# Swapping residues in an antibody against a PadR-like regulator

The target is an archaeal transcriptional regulator of the PadR-like family: MSQLPRELKKGLIELSILGILSRGRKYGLEIIKELDSLSNGFLKIKEGTLYPALHRMEARGLIESEWEIVESGIPRKYYKLTDEGIKKYEEGKKIWKVMVESMNNILGENDE

The starting antibody Fv, with VH and VL each numbered sequentially: VH: QVQLVESGGGLVKPGGSLRLSCAASGFTFSDQYMSWVRQAPGKGLEWVGRIKTKAKGYTTDYAAPVKGRFTFSRDDSKNTLYLQMSSLKTEDTALYYCTTFIVSYTGGFSYEIYWGQGTLVTVSS VL: DIQMTQSPSSLSASVGDRVTITCRASQSIDEGLNWYQQKPGKAPKFLIYAADNLAGGVPSRFRGSGSGTDFTLTISSLQPEDFATYYCQQLFDVPFTFGQGTKVEIK

Co-folded model of the target and the binder:
């Protein structure tokens, strides 16, 4: 959260959104709530951070949106991964695993 | 062409009753939720409530100031929305609009909200 | 109930000016905000849904933005026909409350 450099936080948010959407389509506030819950508050963000990230990811073809009129009668925009978004997510997971192992070795945090 | 025409407004004393109607045309009325919005003279807009479709059990939601005094109903065979008002108060004086929304997915998503011209209810001694 | 607060209550501007109207929700409404225009003696006209989506036939000089609690309606180059009162409405949870309105007057 506030402990992370801005550059690291930005990269974590994109991969986190891919991860959340890999479980099913969500609307913006659902993404915020799940991000907070799954990270135990570490990645607690607001709509002002979320929506710019979603818009960039949609422009890059990683996600797409669809409108639904929900039970209350209002239009709500849901987001889901595209095929390219799924590929990016799987690549991102592999890179993350290597990054964690590499940084643990460099920083001397391994339990060997 | 979507058209909503309200009627039934008039002058009524406090404690009285009045029934408003909203005649709809140009869309499939039975598929659409219907709402009432009011505007006191010289004041802003105030949401009054909403009635859902037959498929949703005609369920209703009302704003707190009118709950228990106003009842929405609809007759899908006549394309007409009704507002039954009772125990009227001077603060109910307003122009009453009916509204609906229309959705299209053809050629991309579109969402339109239509308003009638309103019918005036005056509650005065 | 979700309270919607508009500011300013009124403003005066010249033709060609950029006009900004704000709407603040008492709690997050995500993107669930509509904007309406109302001219004296007329029914409201639908302008924008879901914070930033123009309704059909609305001129491109109108732009909506915002999410969460803070929302903005911008008119990029004010025209004489834009003299009106503007309302926001939250569509996140019933009751679907309106802001109190912002009157835009042409100098």
């Amino acid at each position: 959260m506030s402990q992370l450099p801005r550059e690291l936080k930005k990269g974590l948010i994109e991969l986190s959104i891919l991860g959340i959407l890999s479980r099913g389509r969500k609307y913006g506030l659902e993404i915020i709530k799940e991000l907070d819950s799954l990270s135990n508050g570490f990645l607690k963000i607001k709509e002002g951070t979320l929506y710019p990230a979603l818009h960039r990811m949609e422009a890059r073809g990683l996600i797409e949106s669809e409108w639904e009129i929900v039970e209350s009668g209002i239009p709500r925009k849901y987001y889901k991964l595209t095929d390219e978004g799924i590929k990016k997510y799987e690549e991102g997971k592999k890179i993350w695993k290597v990054m964690v192992e590499s940084m643990n070795n460099i920083l001397g945090e391994n339990d060997e | 062409q979507v058209q909503l025409v309200e009627s039934g407004g008039g002058l009524v004393k406090p404690g009285g009753s009045l029934r408003l109607s909203c005649a709809a045309s140009g869309f499939t009325f039975s598929d659409q939720y219907m709402s009432w919005v009011r505007q006191a003279p010289g004041k802003g807009l105030e949401w009054v409530g909403r009635i859902k479709t037959k498929a949703k059990g005609y369920t209703t939601d009302y704003a707190a100031p009118v709950k228990g005094r106003f009842t929405f109903s609809r007759d899908d065979s006549k394309n007409t929305l009704y507002l039954q008002m009772s125990s009227l108060k001077t603060e109910d004086t307003a122009l009453y609009y009916c509204t609906t929304f229309i959705v299209s997915y053809t050629g991309g998503f579109s969402y339109e909200i239509y308003w009638g011209q309103g019918t005036l209810v005056t509650v005065s001694s | 109930d979700i309270q919607m607060t508009q500011s300013p209550s009124s403003l005066s501007a010249s033709v060609g000016d950029r006009v900004t109207i704000t709407c603040r929700a008492s709690q997050s409404i995500d993107e669930g905000l509509n904007w309406y225009q109302q001219k004296p003696g007329k029914a409201p006209k639908f302008l924008i849904y879901a914070a930033d989506n123009l309704a059909g036939g609305v001129p491109s000089r109108f732009r909506g933005s915002g999410s969460g609690t803070d929302f903005t309606l911008t008119i990029s180059s004010l025209q004489p026909e834009d003299f009106a009162t503007y309302y926001c409405q939250q569509l996140f949870d019933v009751p679907f409350t309106f802001g109190q309105g912002t009157k835009v007057e042409i100098k």

All structures and effects on binding described here are computed rather than measured.

## 1. VH V103->W

VH V103, in CDR-H3, rests against I69 on a target strand. Does a much larger hydrophobic side chain help there?

Prediction: The variant binds worse, so the parent sequence stays. W103 still meets target I69, and VH Y105 and VL F92 gain contacts, but VH F101 loses touch with I69. The indole may be displacing its neighbour.

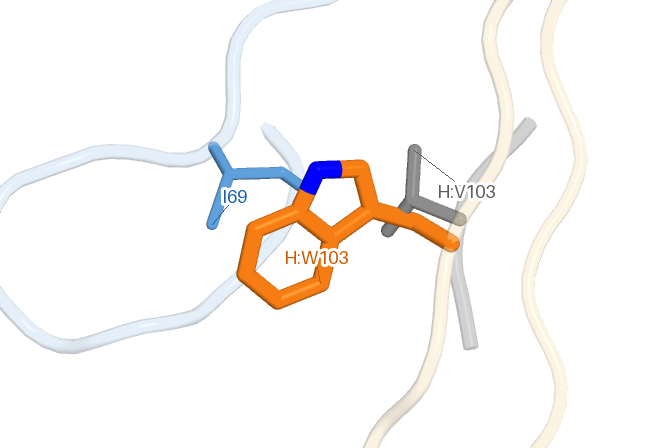
VH V103->W beside target I69, with the old side chain gray, the new one orange and target residues blue, as in all close-ups. Here and below, any dashes link polar atoms that lie close in one sampled model; the text follows the consensus of the predictions, so the two can differ.

## 2. VH F109->M and VL Y49->I

VH F109, in CDR-H3, lies against target W67, I69 and P75, and the framework residue VL Y49 also touches W67. Can aliphatic side chains stand in for both rings?

Prediction: This pair scores far below the parent sequence and is dropped. No reliable complex emerges. The patch around target W67 may need flat aromatic partners, though the two swaps cannot be separated here.

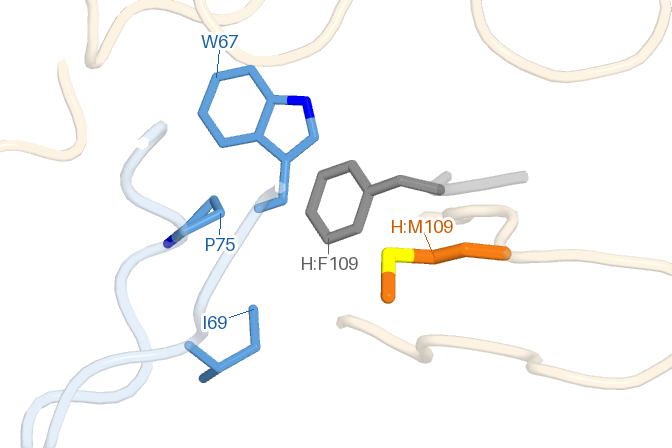
VH F109->M with target W67, I69 and P75.

## 3. VH F109->W

What if VH F109 alone changes, offering target W67, I69 and P75 a larger ring system?

Prediction: Binding is expected to be far worse, and F109 stays. The antibody has no dependable placement on the target. Aromaticity is evidently not enough, and the site probably selects for size and shape too.

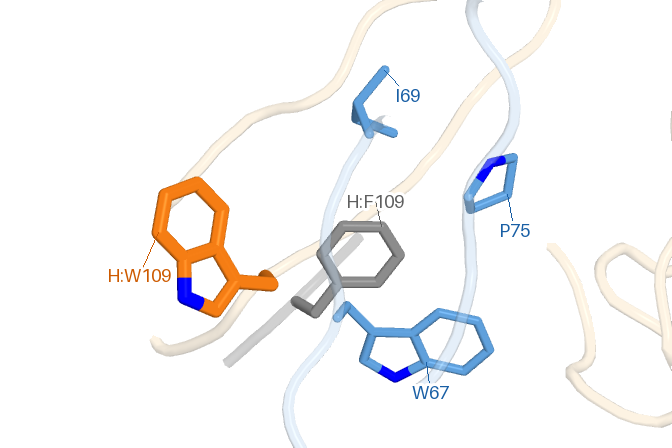
VH F109->W overlaid on the parent pose, with target W67, I69 and P75.

## 4. VL Y49->V

VL Y49 sets its ring against target W67. Will a small, branched valine serve instead?

Prediction: The variant falls far below the parent sequence and is discarded, with its binding mode unresolved. Valine, like the earlier isoleucine, probably lacks the reach and broad face to cover a tryptophan. A framework residue can matter as much as a CDR residue.

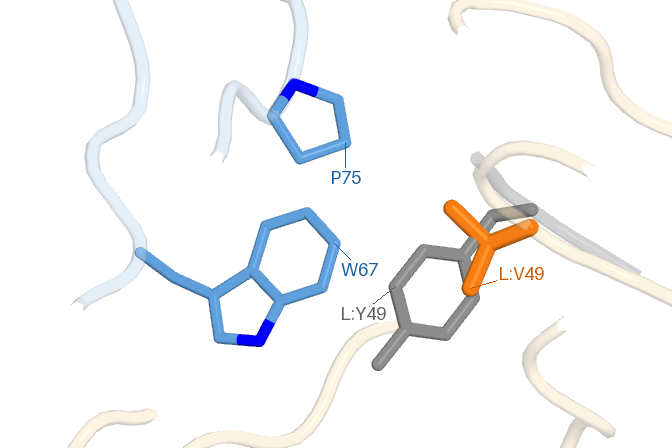
VL Y49->V overlaid on the parent pose, with target W67 and P75.

## 5. VH T106->I and VL L91->Y

VH T106, in CDR-H3, has no consistent contact with the target, while VL L91, in CDR-L3, touches target I74. What follows when both grow?

Prediction: The variant binds better and becomes the parent sequence. VL Y91 reaches both I74 and P75 on the target, and VH Y111 gains a hydrogen bond to the backbone of target G73. VH I106 still makes no lasting contact. Wider coverage of the nonpolar strand is a plausible reason, but neither swap is tested alone.

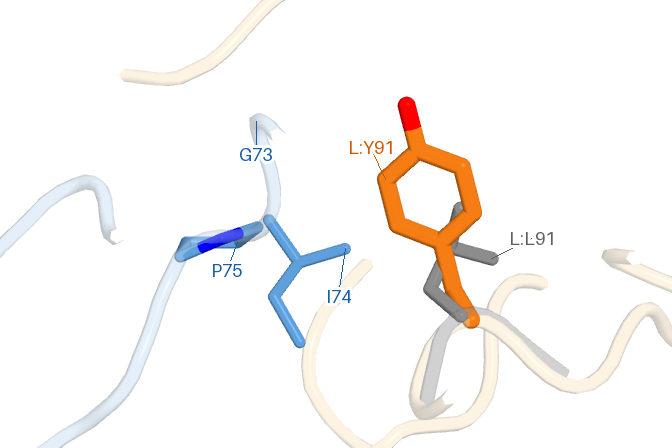
VL L91->Y with target G73, I74 and P75.

## 6. VL E31->I

VL E31, in CDR-L1, lies against Y51 on a target helix. How does trading its charge for a hydrocarbon play out?

Prediction: Isoleucine scores above glutamate and is carried forward. The partner is still target Y51, so the gain probably lies in the quality of the contact: a nonpolar side chain suits a ring face and avoids the cost of partly burying a carboxylate.

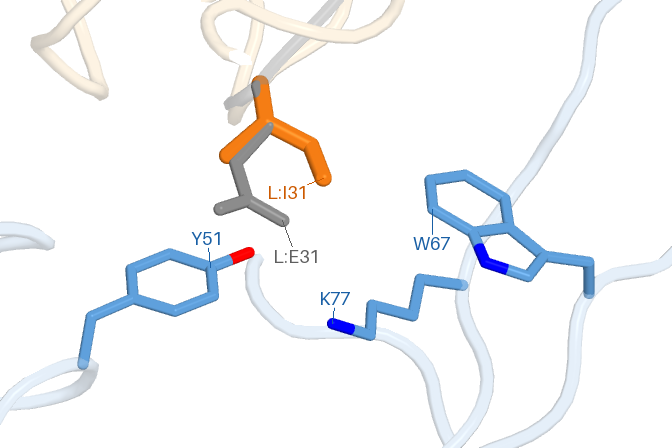
VL E31->I with target Y51, W67 and K77.

## 7. VH Y33->K

VH Y33, in CDR-H1, hydrogen-bonds to the backbone of target E71 and lies along E71, S72 and G73. With that glutamate nearby, how does lysine fare?

Prediction: It binds far worse, and tyrosine is retained. K33 touches only target G73. The salt bridge to target E71 merely passes from VH K52 to VH K56, while VH Y111 loses its hold on target I69 and G73. The ring and hydroxyl seem to position this turn in a way a flexible charge cannot.

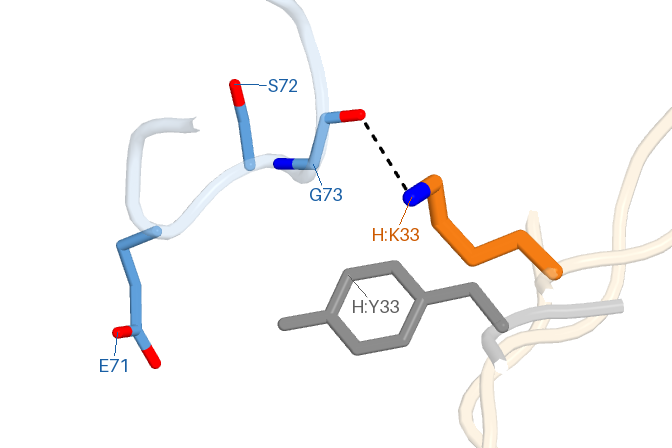
VH Y33->K with target E71, S72 and G73.

## 8. VH V103->W

VH V103 still touches target I69, but the parent sequence now carries VH I106, VL Y91 and VL I31. What does tryptophan do in this setting?

Prediction: The two score about the same, and the parent sequence stands. W103 touches target I69, this time without costing VH F101 its contact. A swap's effect can evidently depend on its background.

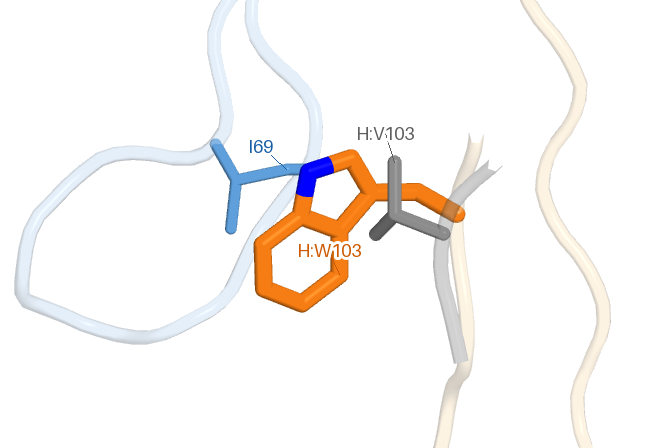
VH V103->W beside target I69.

## 9. VH F101->S, V103->W and Y111->F

All three CDR-H3 residues touch target I69. VH F101 also meets target G73, while VH Y111 touches target P75 and hydrogen-bonds to the G73 backbone. What happens when bulk is redistributed and that hydroxyl removed?

Prediction: The variant scores above the parent sequence and replaces it. S101 only grazes target G73, W103 covers I69, and F111 keeps I69 and P75 without the hydrogen bond. VH Y105 gains a hydrogen bond to the target I69 backbone. Shrinking position 101 may make room for tryptophan, but the credit belongs to the set.

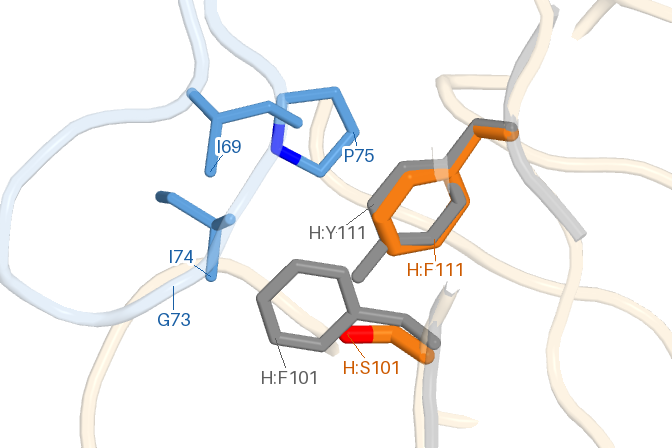
VH Y111->F and F101->S with target I69, G73, I74 and P75.

## 10. VH F109->D, VL I31->V and VL F92->Y

VH F109 touches target W67, I69 and P75, VL I31 touches target Y51, and VL F92, in CDR-L3, touches target Y27 and L29. How does one drastic swap combine with two conservative ones?

Prediction: The combination is expected to bind far worse and is set aside. It yields no trustworthy structure of the complex. A carboxylate in the hydrophobic site of VH F109 is the likeliest cause, so little can be said about the VL swaps.

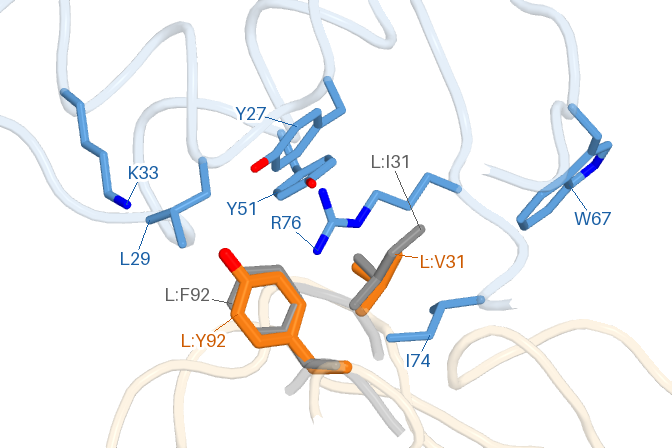
VL F92->Y and I31->V with target Y27, L29, K33, Y51, W67, I74 and R76.

## 11. VL D30->S and F96->S

VL D30, in CDR-L1, sits against target G28 and L29 and hydrogen-bonds to the L29 backbone and to Y51, close to the like charge of target E47. VL F96, in CDR-L3, touches target I74. What do two serines offer?

Prediction: They score far below the parent sequence, which is kept. How this variant would dock is uncertain. Any relief from repulsion is presumably outweighed by losing the aspartate's hydrogen bonds, the ring against target I74, or both.

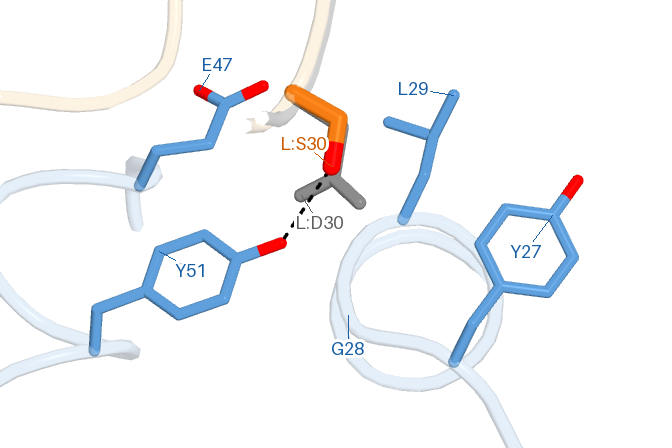
VL D30->S with target Y27, G28, L29, E47 and Y51.

## 12. VL D30->E

VL D30 bridges the target L29 backbone and Y51. What if its charge is kept on a side chain one carbon longer?

Prediction: Glutamate binds worse and is not adopted. E30 keeps the hydrogen bond to target Y51 and touches Y27 and Y51, but its backbone partner becomes G28, and VL F92 loses target L29. The shorter aspartate may fit the start of this helix better, even with target E47 nearby.

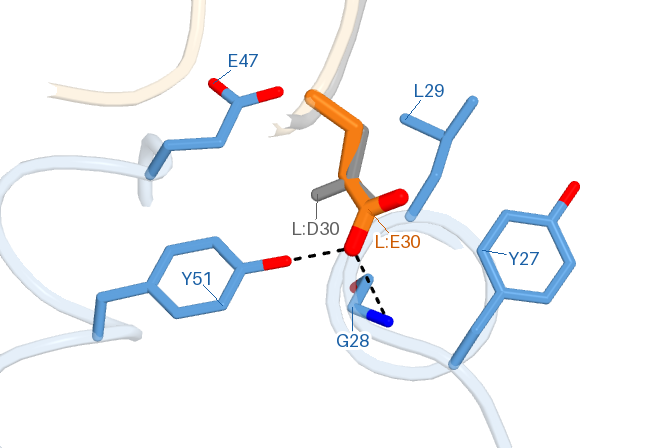
VL D30->E with target Y27, G28, L29, E47 and Y51.

## 13. VH Y105->M

VH Y105, in CDR-H3, hydrogen-bonds to the backbone of target I69. What comes of putting methionine in its place?

Prediction: Binding is essentially unchanged, so the parent sequence remains. M105 gives up the hydrogen bond and leans on target W67 instead. One modest contact seems to compensate for the other.

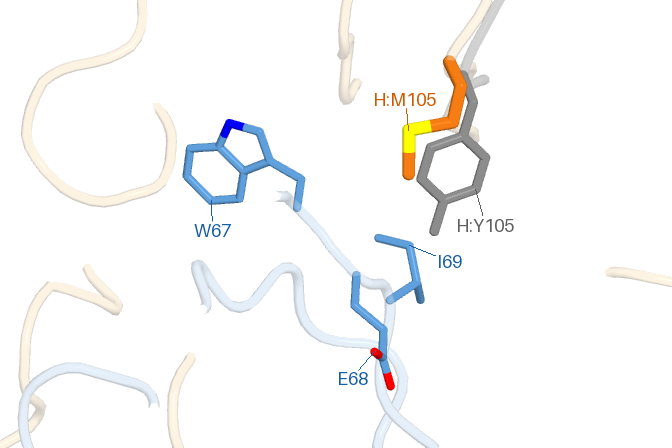
VH Y105->M with target W67, E68 and I69.

## 14. VH S101->A and F109->Y

VH S101 brushes target G73, and VH F109 nestles against target W67, I69 and P75. What is the effect of removing a hydroxyl from one and adding one to the other?

Prediction: The variant scores far below the parent sequence and goes no further. Neither new residue holds a stable contact. VH W103 now reaches target W67, but VL Y49 and N53 lose it, and VH Y105 loses its hydrogen bond. Given the other results at VH 109, a poorly accommodated tyrosine hydroxyl is the main suspect, though the swap is not isolated.

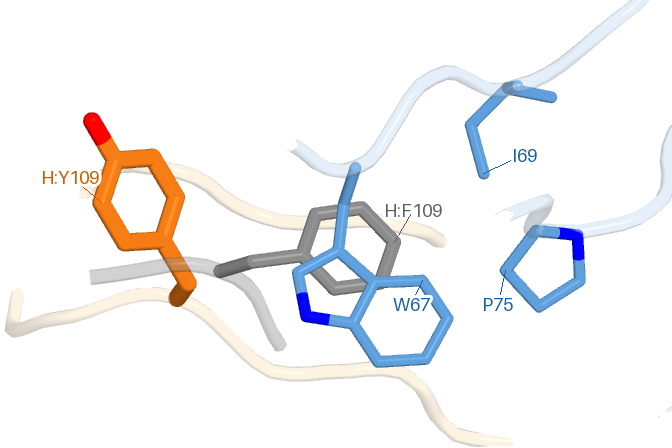
VH F109->Y with target W67, I69 and P75.

## 15. VH W103->V, VH Y105->K and VL D30->E

VH W103 touches target I69, VH Y105 bonds to its backbone, and VL D30 bonds to the target L29 backbone and Y51. Where do these three swaps lead together?

Prediction: They bind worse than the parent sequence and are left behind. V103 still touches target I69, while K105 loses the hydrogen bond and only skims target W67. E30 bonds to target Y51 and to the backbones of both G28 and L29. Those extra bonds do not rescue the variant, and since glutamate also scores lower alone, the VH swaps' share is unclear.

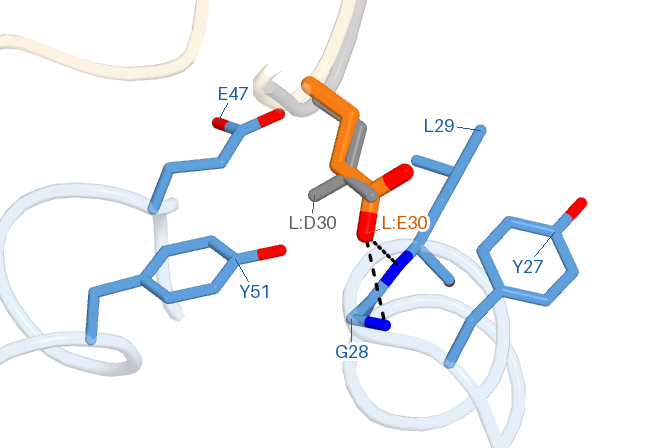
VL D30->E with target Y27, G28, L29, E47 and Y51.

## 16. VH R50->I, F109->L and F111->D

VH R50, in CDR-H2, hydrogen-bonds to the backbone of target S72. VH F109 and F111 share target I69 and P75, with F109 also touching W67. How do two aliphatic residues and an acid compare?

Prediction: Far worse binding is expected, and the parent sequence holds. No convincing docked arrangement is found. Losing a hydrogen-bond donor and two rings while placing a charge by a nonpolar patch could each contribute.

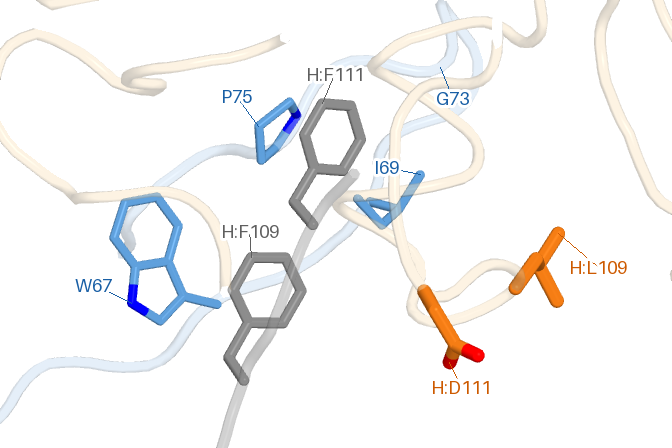
VH F109->L and F111->D overlaid on the parent pose, with target W67, I69, G73 and P75.

## What this target wants from a binder

The best design is variant 9, which carries VH F101->S, V103->W, T106->I and Y111->F with VL E31->I and L91->Y. It is predicted to bind far better than the starting antibody, through a confidently modelled interface.

Its sequence: VH: QVQLVESGGGLVKPGGSLRLSCAASGFTFSDQYMSWVRQAPGKGLEWVGRIKTKAKGYTTDYAAPVKGRFTFSRDDSKNTLYLQMSSLKTEDTALYYCTTSIWSYIGGFSFEIYWGQGTLVTVSS VL: DIQMTQSPSSLSASVGDRVTITCRASQSIDIGLNWYQQKPGKAPKFLIYAADNLAGGVPSRFRGSGSGTDFTLTISSLQPEDFATYYCQQYFDVPFTFGQGTKVEIK

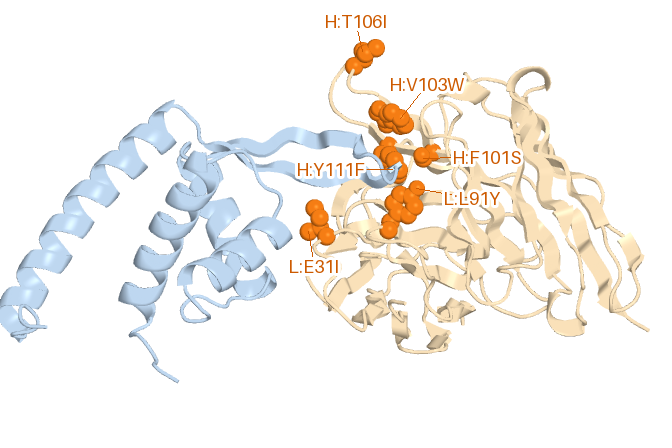
The final complex, with the target pale blue, the antibody pale orange and side chains that differ from the start shown as orange spheres.

The predictions favor aromatic cover for the target's strand residues W67, I69, I74 and P75. VH F109 appears central, since every variant that replaces it scores far lower, and VL Y49 needs to keep its ring against W67. VH W103, VH F111 and VL Y91 complete the cover, though their gains come only in combinations, W103 alongside a small residue at VH 101. VH 105 accepts either tyrosine or methionine.

At the target's E71 to G73 turn, the models favor VH Y33, accompanied by a backbone hydrogen bond from VH R50 and a salt bridge from VH K52. On the helical side, they favor nonpolar VL I31 against target Y51 and the short acid VL D30 beside target L29.

The swaps to avoid, on these predictions, are those that resize or add polarity to VH F109, trade VL Y49 for a branched aliphatic residue, put lysine at VH 33 or lengthen VL D30.